Side-chain preferences of a nanobody against a Nudix hydrolase domain

The surface that the nanobody covers on its target, a Nudix hydrolase domain-containing protein, consists largely of loops, with contributions from strands and helices. It mixes prolines and aromatic rings with aliphatic and charged side chains. The structures and binding effects described here may be plausible, but all are computed rather than measured.

The target sequence is: MDSELESLTNPAATGAAATVVLLRDGERGVEVLLAERPRDRGSFAGAWVFPGGAVDEADAAGDPLDGIEAARRAAVRETREEVGLALDADELVPFSHWTPPENAPKRLTTTFFAVRVPDGELRLAPDEVADAVWLRPVDAIDRHTAGAMTLWPPTWVTLHGLTRAASVDAALEELRNGEVKPFVAKVADGGSTILWQEDDEYVSEHKRESRDPSVPDDGPDADGNRHRLMMDRLPWIYINTLGAGF

The starting nanobody is: EVQLVESGGGVVQPGGSLRLSCAASGFDIGAYAMYWYRQAAGIERELIASIATGVIIEYVDSVKGRFTISRDNSENTMYLQMNSLRAEDTGLYYCASATIFVALGSPRDFIYWGQGTLVTVSS

A model of the two together, with the target as the first chain:
């Protein structure tokens, strides 16, 4: 059994969350809905995120709180509460699951769903959403690079993966045919780089230091796997050598 | 266990300088948003500076040009260099940490706080 969850730093219990990438076909390409969190809530700039929130006990409905069905119910509930849209739970396509680094203060795992925006007008909850905008993913990333939009890594990487989407139908079909991709983060380079589990340098310091030196090296780094986000400068650089897209 | 410990506060005359430190243990500050808050007597804490990912730095207008936030990820320590101090800068200064691995919620629900260090600016 891996004891990564039993850190010597004794972190608080982890929670679960869900987010929804609402998709629409715009005149210049696929657009997503981004919501700005209020600035007065413990952050300077309101970060722009997809709608969603923490999984509540009521969302479980007899299923595990950290399971995909509780997350699906939370996604529907939070989208209604935050932006006033009624989603059909059966239409939500899960596509990624994000786990913060080991030893993070207060950890929250997140399941991402995608769905075509339903009919209806946006009705923003002012306590949760300061503003909302439809943007092409590439335009959101350009705003982030220019310093005009705050994005955190899960949102930024998700936007990056959607920049190639030709249409909502094509994007959703691709996600339905794929597996839910796990993103289990580790930090490197003093915190300026995030590594995900497929990256050749993902091995923890404990595992590397205990490695038998008589075992051959993994081989040349030039041919190795990379799955990482480098954040030491703008624009951020995302590398995923394992395949197309996300 | 996660801890944030501030130091470097003290008494200084107007126009003077102080450098605050926030030593972190139990997590790597480089992968998190780090904040300085201050609290004057009888007033709620106010956010004055933030640093995330090493390149995203923000200040409230009242401290811009006078205060500089920085961090040394190898020492797991954040700093606040405070120059040209004014009487209204008097207060208890807190460091705080929030995860940047937030997909959808408010970072404030995930803030860890230090205990604070007192800064007094008096003639």
């Amino acid at each position: 059994m891996d004891s990564e969850l039993e850190s010597l730093t004794n972190p608080a219990a982890t929670g679960a969350a869900a987010t929804v990438v609402l998709l629409r076909d715009g005149e210049r390409g696929v657009e997503v809905l981004l919501a700005e969190r209020p600035r007065d809530r413990g952050s300077f700039a309101g970060a722009w995120v997809f709608p969603g929130g923490a999984v509540d006990e009521a969302d479980a409905a007899g299923d595990p709180l950290d399971g995909i069905e509780a997350a699906r119910r939370a996604a529907v509930r939070e989208t209604r509460e935050e932006v006033g849209l009624a989603l059909d739970a059966d239409e939500l396509v899960p596509f990624s699951h994000w786990t913060p680094p080991e030893n993070a203060p207060k950890r929250l795992t997140t399941t991402f769903f995608a769905v075509r925006v339903p009919d209806g007008e946006l009705r923003l909850a002012p306590d949760e959403v300061a503003d909302a905008v439809w943007l092409r993913p590439v335009d959101a990333i350009d705003r982030h690079t220019a310093g005009a939009m705050t994005l955190w890594p899960p949102t930024w990487v998700t936007l990056h993966g959607l920049t190639r989407a030709a249409s909502v139908d094509a994007a959703l079909e691709e996600l339905r045919n794929g597996e839910v991709k796990p993103f289990v983060a580790k930090v490197a380079d003093g915190g300026s780089t995030i590594l995900w589990q497929e990256d050749d340098e993902y091995v923890s310091e404990h595992k590397r230091e205990s490695r038998d030196p008589s075992v051959p090296d993994d081989g040349p780094d030039a041919d190795g796997n990379r799955h990482r986000l480098m954040m030491d400068r703008l624009p951020w650089i995302y590398i995923n050598t394992l395949g197309a897209g996300f | 266990e996660v801890q944030l410990v501030e130091s470097g506060g003290g008494v200084v005359q107007p126009g003077g300088s102080l450098r605050l430190s926030c030593a972190a243990s139990g997590f790597d500050i480089g992968a998190y948003a780090m904040y300085w808050y201050r609290q004057a007597a009888g007033i709620e804490r106010e956010l004055i500076a933030s640093i995330a990912t090493g390149v995203i730095i923000e200040y409230v207008d009242s401290v811009k040009g006078r205060f500089t936030i920085s961090r040394d990820n190898s020492e797991n320590t954040m700093y606040l260099q405070m120059n040209s101090l004014r009487a209204e800068d008097t207060g208890l200064y807190y460091c705080a940490s929030a995860t940047i691995f937030v997909a959808l919620g408010s970072p404030r629900d995930f803030i860890y706080w230090g205990q604070g260090t007192l800064v007094t600016v008096s003639s």

Numbering is sequential along each chain and follows no antibody scheme. Each variant is made from, and compared with, the current lead, initially the starting nanobody.

With the edits Tyr32→Trp, Ile56→Pro and Ile100→Pro, computed binding goes down. In CDR3, Ile100 rests against target Trp152, Pro153 and Met231, whereas proline only skims that region. In CDR1, Trp32 trades target Ala104 and Pro105 for Val187 and a hydrogen bond to the Gly191 backbone, and the nanobody shifts. Position 56 has no lasting contact in either form.

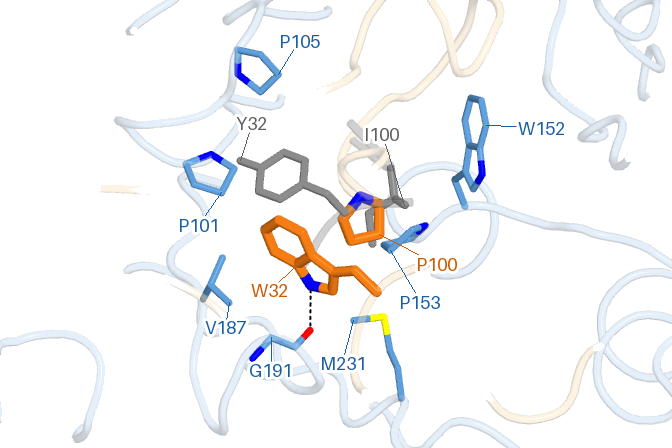
Ile100→Pro and Tyr32→Trp are shown with old side chains in gray, new ones in orange and target residues, including Pro105, Trp152 and Gly191, in blue. Each close-up shows one of several predicted models, with close polar atoms joined by dashes; the description keeps to bonds found in a majority of the models.

Combining Ser50→Met, Thr99→Ile and Val102→Met sends computed binding sharply down. CDR2 position 50 loses target Phe44, while in CDR3 Met102 reaches target Phe44 and Leu108, and Ile99 meets Pro105. Binder Phe27 and Ile100 lose target Pro105 and Met231, respectively, so the added bulk may disturb existing packing.

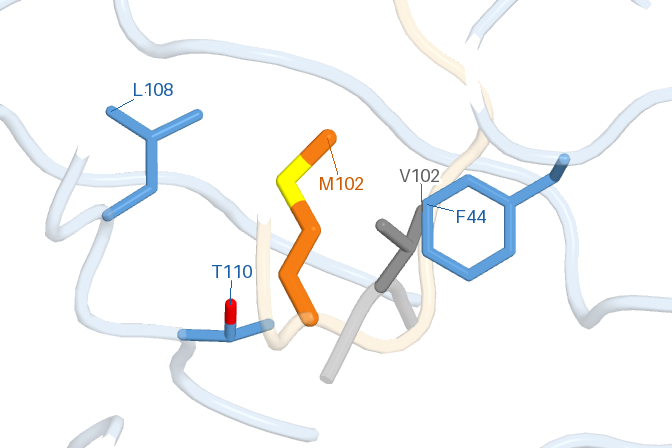
Val102→Met is shown with target Phe44, Leu108 and Thr110.

For Gly30→Pro, Val55→Ile and Tyr59→Asn, computed binding goes down. Pro30 settles against target Gly190 and Gly191, and Ile55 reaches Trp236, but position 59 gives up its light touch on Phe44. The nanobody also moves and its Ile100 leaves target Met231, which may outweigh the gains.

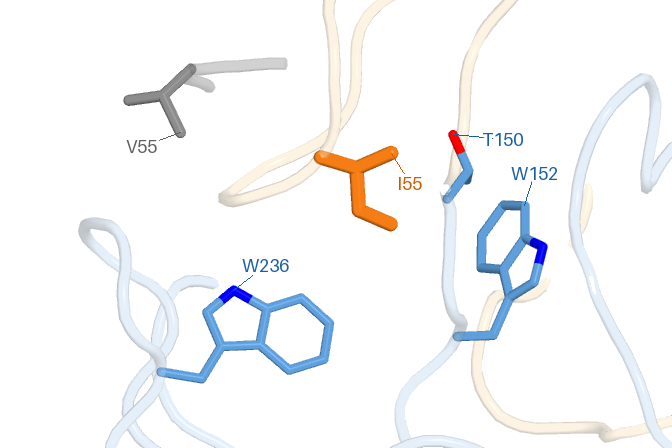
Val55→Ile appears with target Thr150, Trp152 and Trp236, the old binder overlaid on the new pose.

Gly26→Asn, Tyr35→Gln and Gly105→Ala leave computed binding about the same. Positions 26 and 35 remain peripheral. In CDR3, the new methyl group of Ala105 brushes target residues including Val49, Glu82 and Glu128 without packing firmly, and contacts elsewhere are both gained and lost.

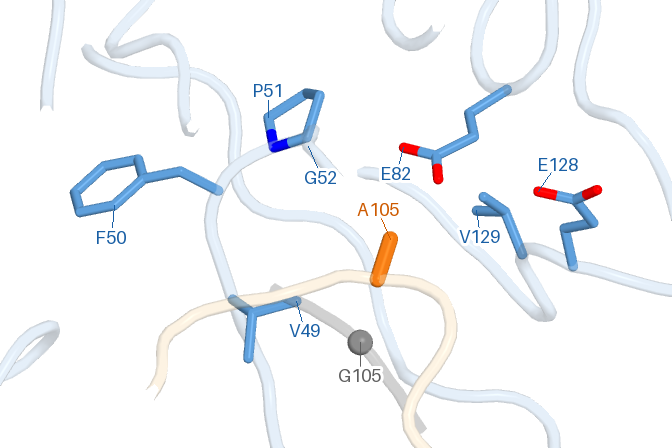
Gly105→Ala is drawn with target residues including Val49, Glu82 and Glu128.

When Ala33→Val is paired with Gly105→Ile, computed binding goes up. Where glycine only grazed target Arg37, Ile105 hydrogen-bonds to it through the backbone and lies against Ala35, Val49, Pro51, Glu82, Glu128 and Val129. It plausibly fills a pocket lined by nonpolar groups and the glutamates' carbon stems. In CDR1, Val33 firms up a faint contact with target Trp152, so either edit may contribute. Both are carried forward.

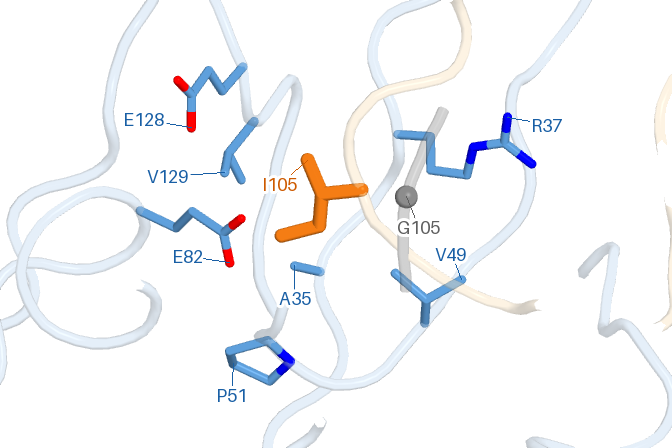
Gly105→Ile is shown among target Ala35, Arg37, Val49, Pro51, Glu82, Glu128 and Val129.

Ile56→Leu, Glu58→Gln and Thr99→Ser produce no clear change in computed binding. Leu56 stays off the target, Gln58 keeps target Phe44 and adds a hydrogen bond to the Ala45 backbone, and Ser99 remains marginal. Binder Asp109 loses its hydrogen bond to target Lys106, perhaps offsetting the new one.

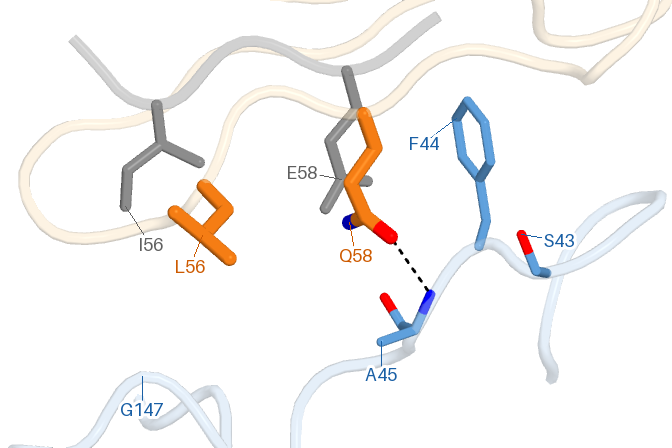
Glu58→Gln and Ile56→Leu appear with target Ser43, Phe44, Ala45 and Gly147.

In the variant bearing Ala31→Gly, Ile105→Val and Phe110→Tyr, computed binding goes down. The shorter Val105 loses target Ala35, Pro51 and Val129, along with the Arg37 hydrogen bond. Gly31 no longer reaches target Val187, and Tyr110 leaves Leu108. Each edit removes nonpolar contact, so none can be singled out.

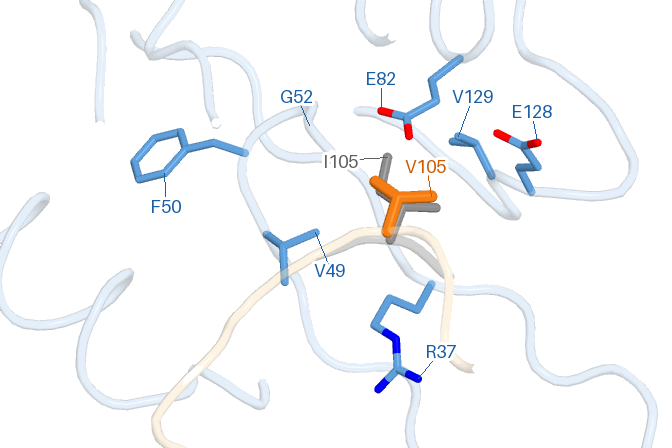
Ile105→Val is drawn with target residues including Arg37, Val49 and Val129.

Gly26→Ala, Phe27→Leu and Ala31→Tyr, all in CDR1, take computed binding down. The Phe27 ring lies on target Pro105, which Leu27 and Ala26 only brush. Tyr31 keeps target Val187 and Gly191 and adds Gly190. Aromatic rings pair well with proline, and losing that pairing is one possible cause.

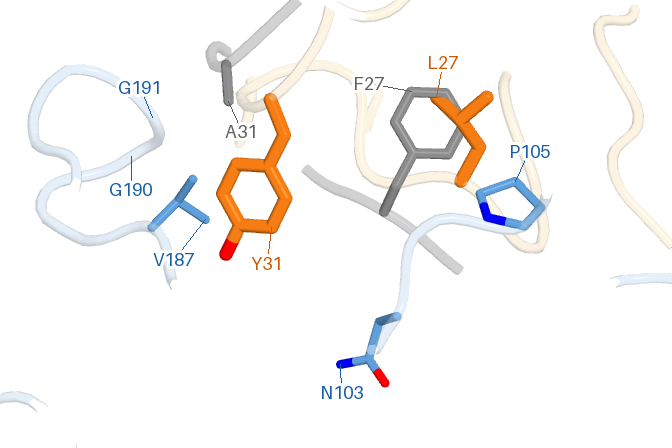
Ala31→Tyr and Phe27→Leu are shown with target Asn103, Pro105, Val187, Gly190 and Gly191.

After Phe27→Tyr, Glu58→Gln and Phe101→Pro, computed binding goes down steeply. In CDR3, Phe101 occupies a hydrophobic patch formed by target Pro100, Pro101, Ala185, Val187 and Ile194. Its proline replacement meets target Trp152 instead, and the nanobody repositions. Tyr27 retains target Pro105, while Gln58 loses Phe44. Vacating the patch seems the likeliest cost.

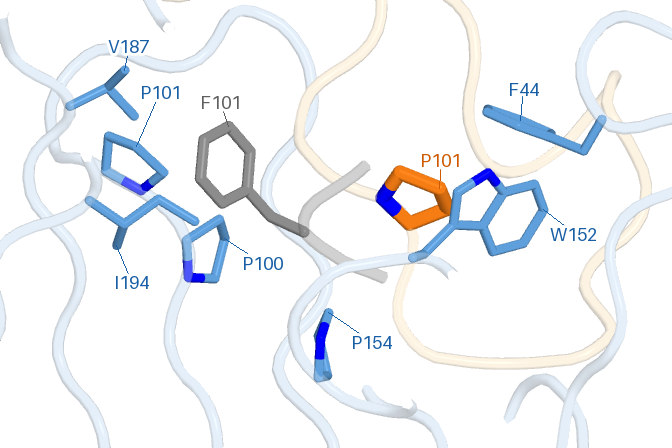
Phe101→Pro appears with target residues including Pro100, Pro101, Trp152 and Ile194.

With Thr99→Ser and Leu104→Phe, computed binding holds roughly level. Ser99 stays marginal, while Phe104 keeps target Ala17, Gly53 and the Arg37 hydrogen bond and adds Gly52 and Leu108. Binder Phe101, Val102 and Ile105 each lose some contact, suggesting that the ring merely redistributes packing within CDR3.

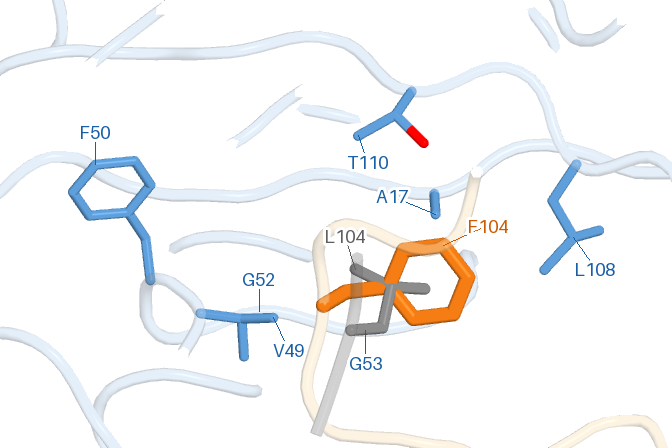
Leu104→Phe is drawn with target residues including Ala17, Gly52, Gly53 and Leu108.

Introducing Gly26→Tyr and Ile105→Tyr brings computed binding down. Tyr26, like glycine, hardly reaches target Asn103. Tyr105 keeps most of the pocket contacts, exchanging target Glu128 for Gly52. The contacts do not clearly explain the decline, although a flat, polar-tipped ring may fit less well.

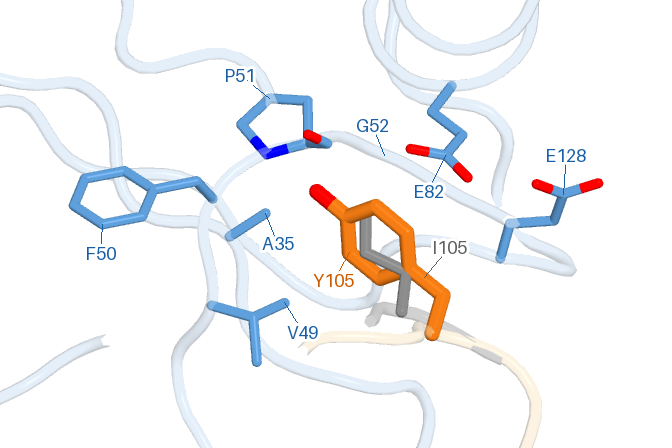
Ile105→Tyr is shown with target residues including Ala35, Gly52, Glu82 and Glu128.

For Gly54→Pro, Phe101→Asn and Asp109→Gly together, computed binding goes down. Small, polar Asn101 retains only target Pro100, as might be expected on a hydrophobic patch. Pro54 has no stable contact, and Gly109 loses the hydrogen bond to target Lys106. The nanobody shifts, and its Leu104 no longer bonds to target Arg37.

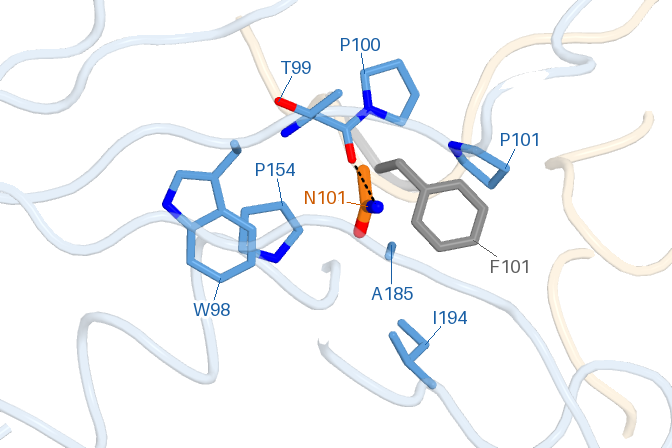
Phe101→Asn appears with target residues including Pro100, Pro101, Ala185 and Ile194.

Ala52→Met, Glu58→Gln and Val102→Ile move computed binding up. Long, flexible Met52 reaches target Trp152 and Trp236, where alanine had no lasting contact, and its CDR2 neighbours Thr53 and Val55 engage the target's Met231–Arg233 loop. Ile102 adds target Pro100 and Lys106 to Leu108, while Gln58 stays on Phe44. Broader nonpolar packing probably explains the gain, and this variant becomes the current lead.

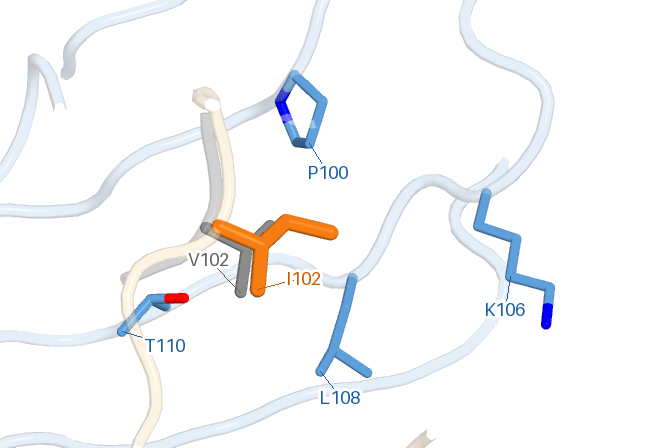
Val102→Ile is drawn with target Pro100, Lys106, Leu108 and Thr110.

On this background, Ile56→Leu with Leu104→Phe takes computed binding down. Ile56 now rests on target Leu234 and Trp236, and leucine loses both. Phe104 again adds target Gly52 and Leu108, while binder Thr53 loses its hydrogen bond to target Met231. Both edits appeared earlier in neutral variants, so the shape at 56 may matter only once it meets the target.

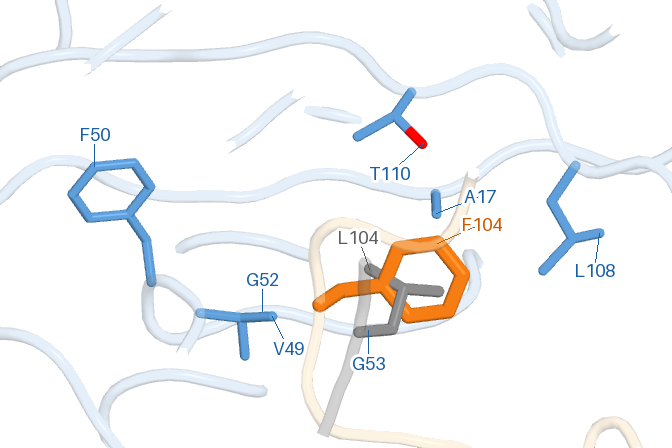
Leu104→Phe is shown with target residues including Ala17, Gly52 and Leu108.

With Phe101→Val and Ile105→Gln, computed binding goes far down. Val101 keeps only target Pro100, and Gln105 merely skims the pocket around target Val49 and Glu82. The nanobody shifts and CDR2 loses contacts with the target's Met231–Arg233 loop. Weakening both hydrophobic anchors at once could account for the size of the fall.

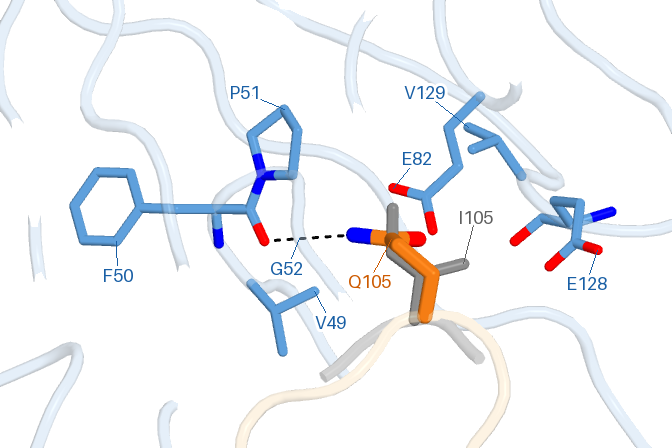
Ile105→Gln appears with target residues including Val49, Glu82, Glu128 and Val129.

Tyr35→Thr, Met52→Val and Ile105→Tyr drive computed binding strongly down. Position 35 stays out of contact and Tyr105 remains in the pocket, though without target Glu128. Val52, apparently too short, loses target Trp236 and scarcely reaches Trp152. The nanobody moves, and its Ile56 also leaves target Trp236.

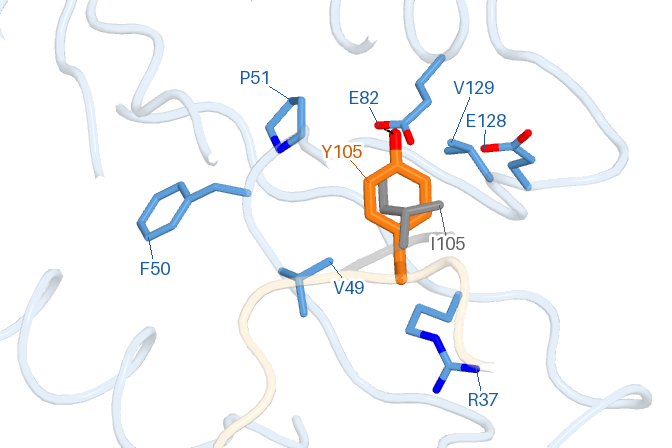
Ile105→Tyr is drawn with target residues including Val49, Pro51, Glu82 and Val129.

When Gly30→Asp, Tyr32→His and Thr99→Ser are combined, computed binding goes up. Loose CDR1 contacts tighten, with Asp30 against target Gly191 and the smaller His32 ring against Pro105. Binder Asp28 and Ile102 gain hydrogen bonds to target Asn103 and Arg37, respectively. Ser99 still only grazes target Trp152 and featured in neutral variants, so the CDR1 edits are the likelier contributors. All three are kept.

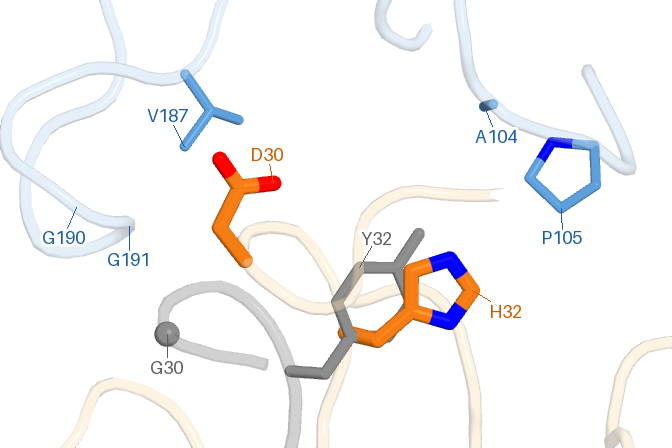
Gly30→Asp and Tyr32→His are shown with target Ala104, Pro105, Val187, Gly190 and Gly191.

This variant is the best overall, with computed binding far above the start and a confidently predicted interface. It carries Gly30→Asp, Tyr32→His, Ala33→Val, Ala52→Met, Glu58→Gln, Thr99→Ser, Val102→Ile and Gly105→Ile.

Its sequence is: EVQLVESGGGVVQPGGSLRLSCAASGFDIDAHVMYWYRQAAGIERELIASIMTGVIIQYVDSVKGRFTISRDNSENTMYLQMNSLRAEDTGLYYCASASIFIALISPRDFIYWGQGTLVTVSS

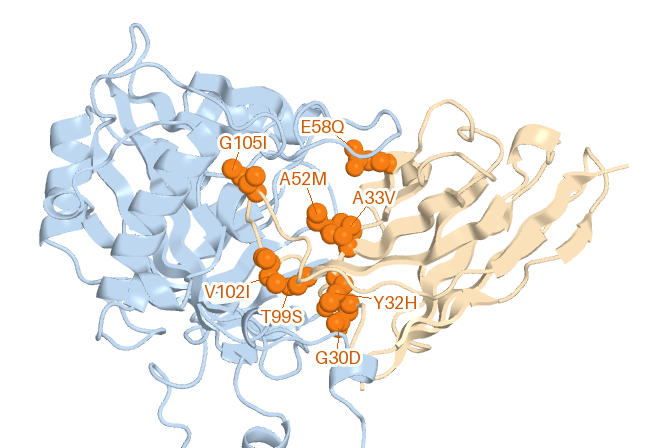
The whole final complex shows the target in pale blue and the binder in pale orange, with side chains that differ from the start as orange spheres.

Although no edit is tested alone, the predictions favor a binder anchored by a hydrophobic CDR3. They favor aromatic Phe101 on the target patch around Pro100, Val187 and Ile194, and branched, aliphatic Ile105 in the pocket around Val49 and Val129. Between these anchors, Ile102 and Leu104 cover target Leu108 and Ala17 while their backbones hydrogen-bond to Arg37. Support comes from nonpolar side chains at binder positions 33, 52 and 56 that reach target Trp152 or Trp236, and from rings at 27 and 32 against target Pro105. The predictions disfavor variants with proline at binder position 100, a small or polar residue at 101, or a shorter, polar or aromatic replacement for Ile105, as well as added bulk that displaces established contacts.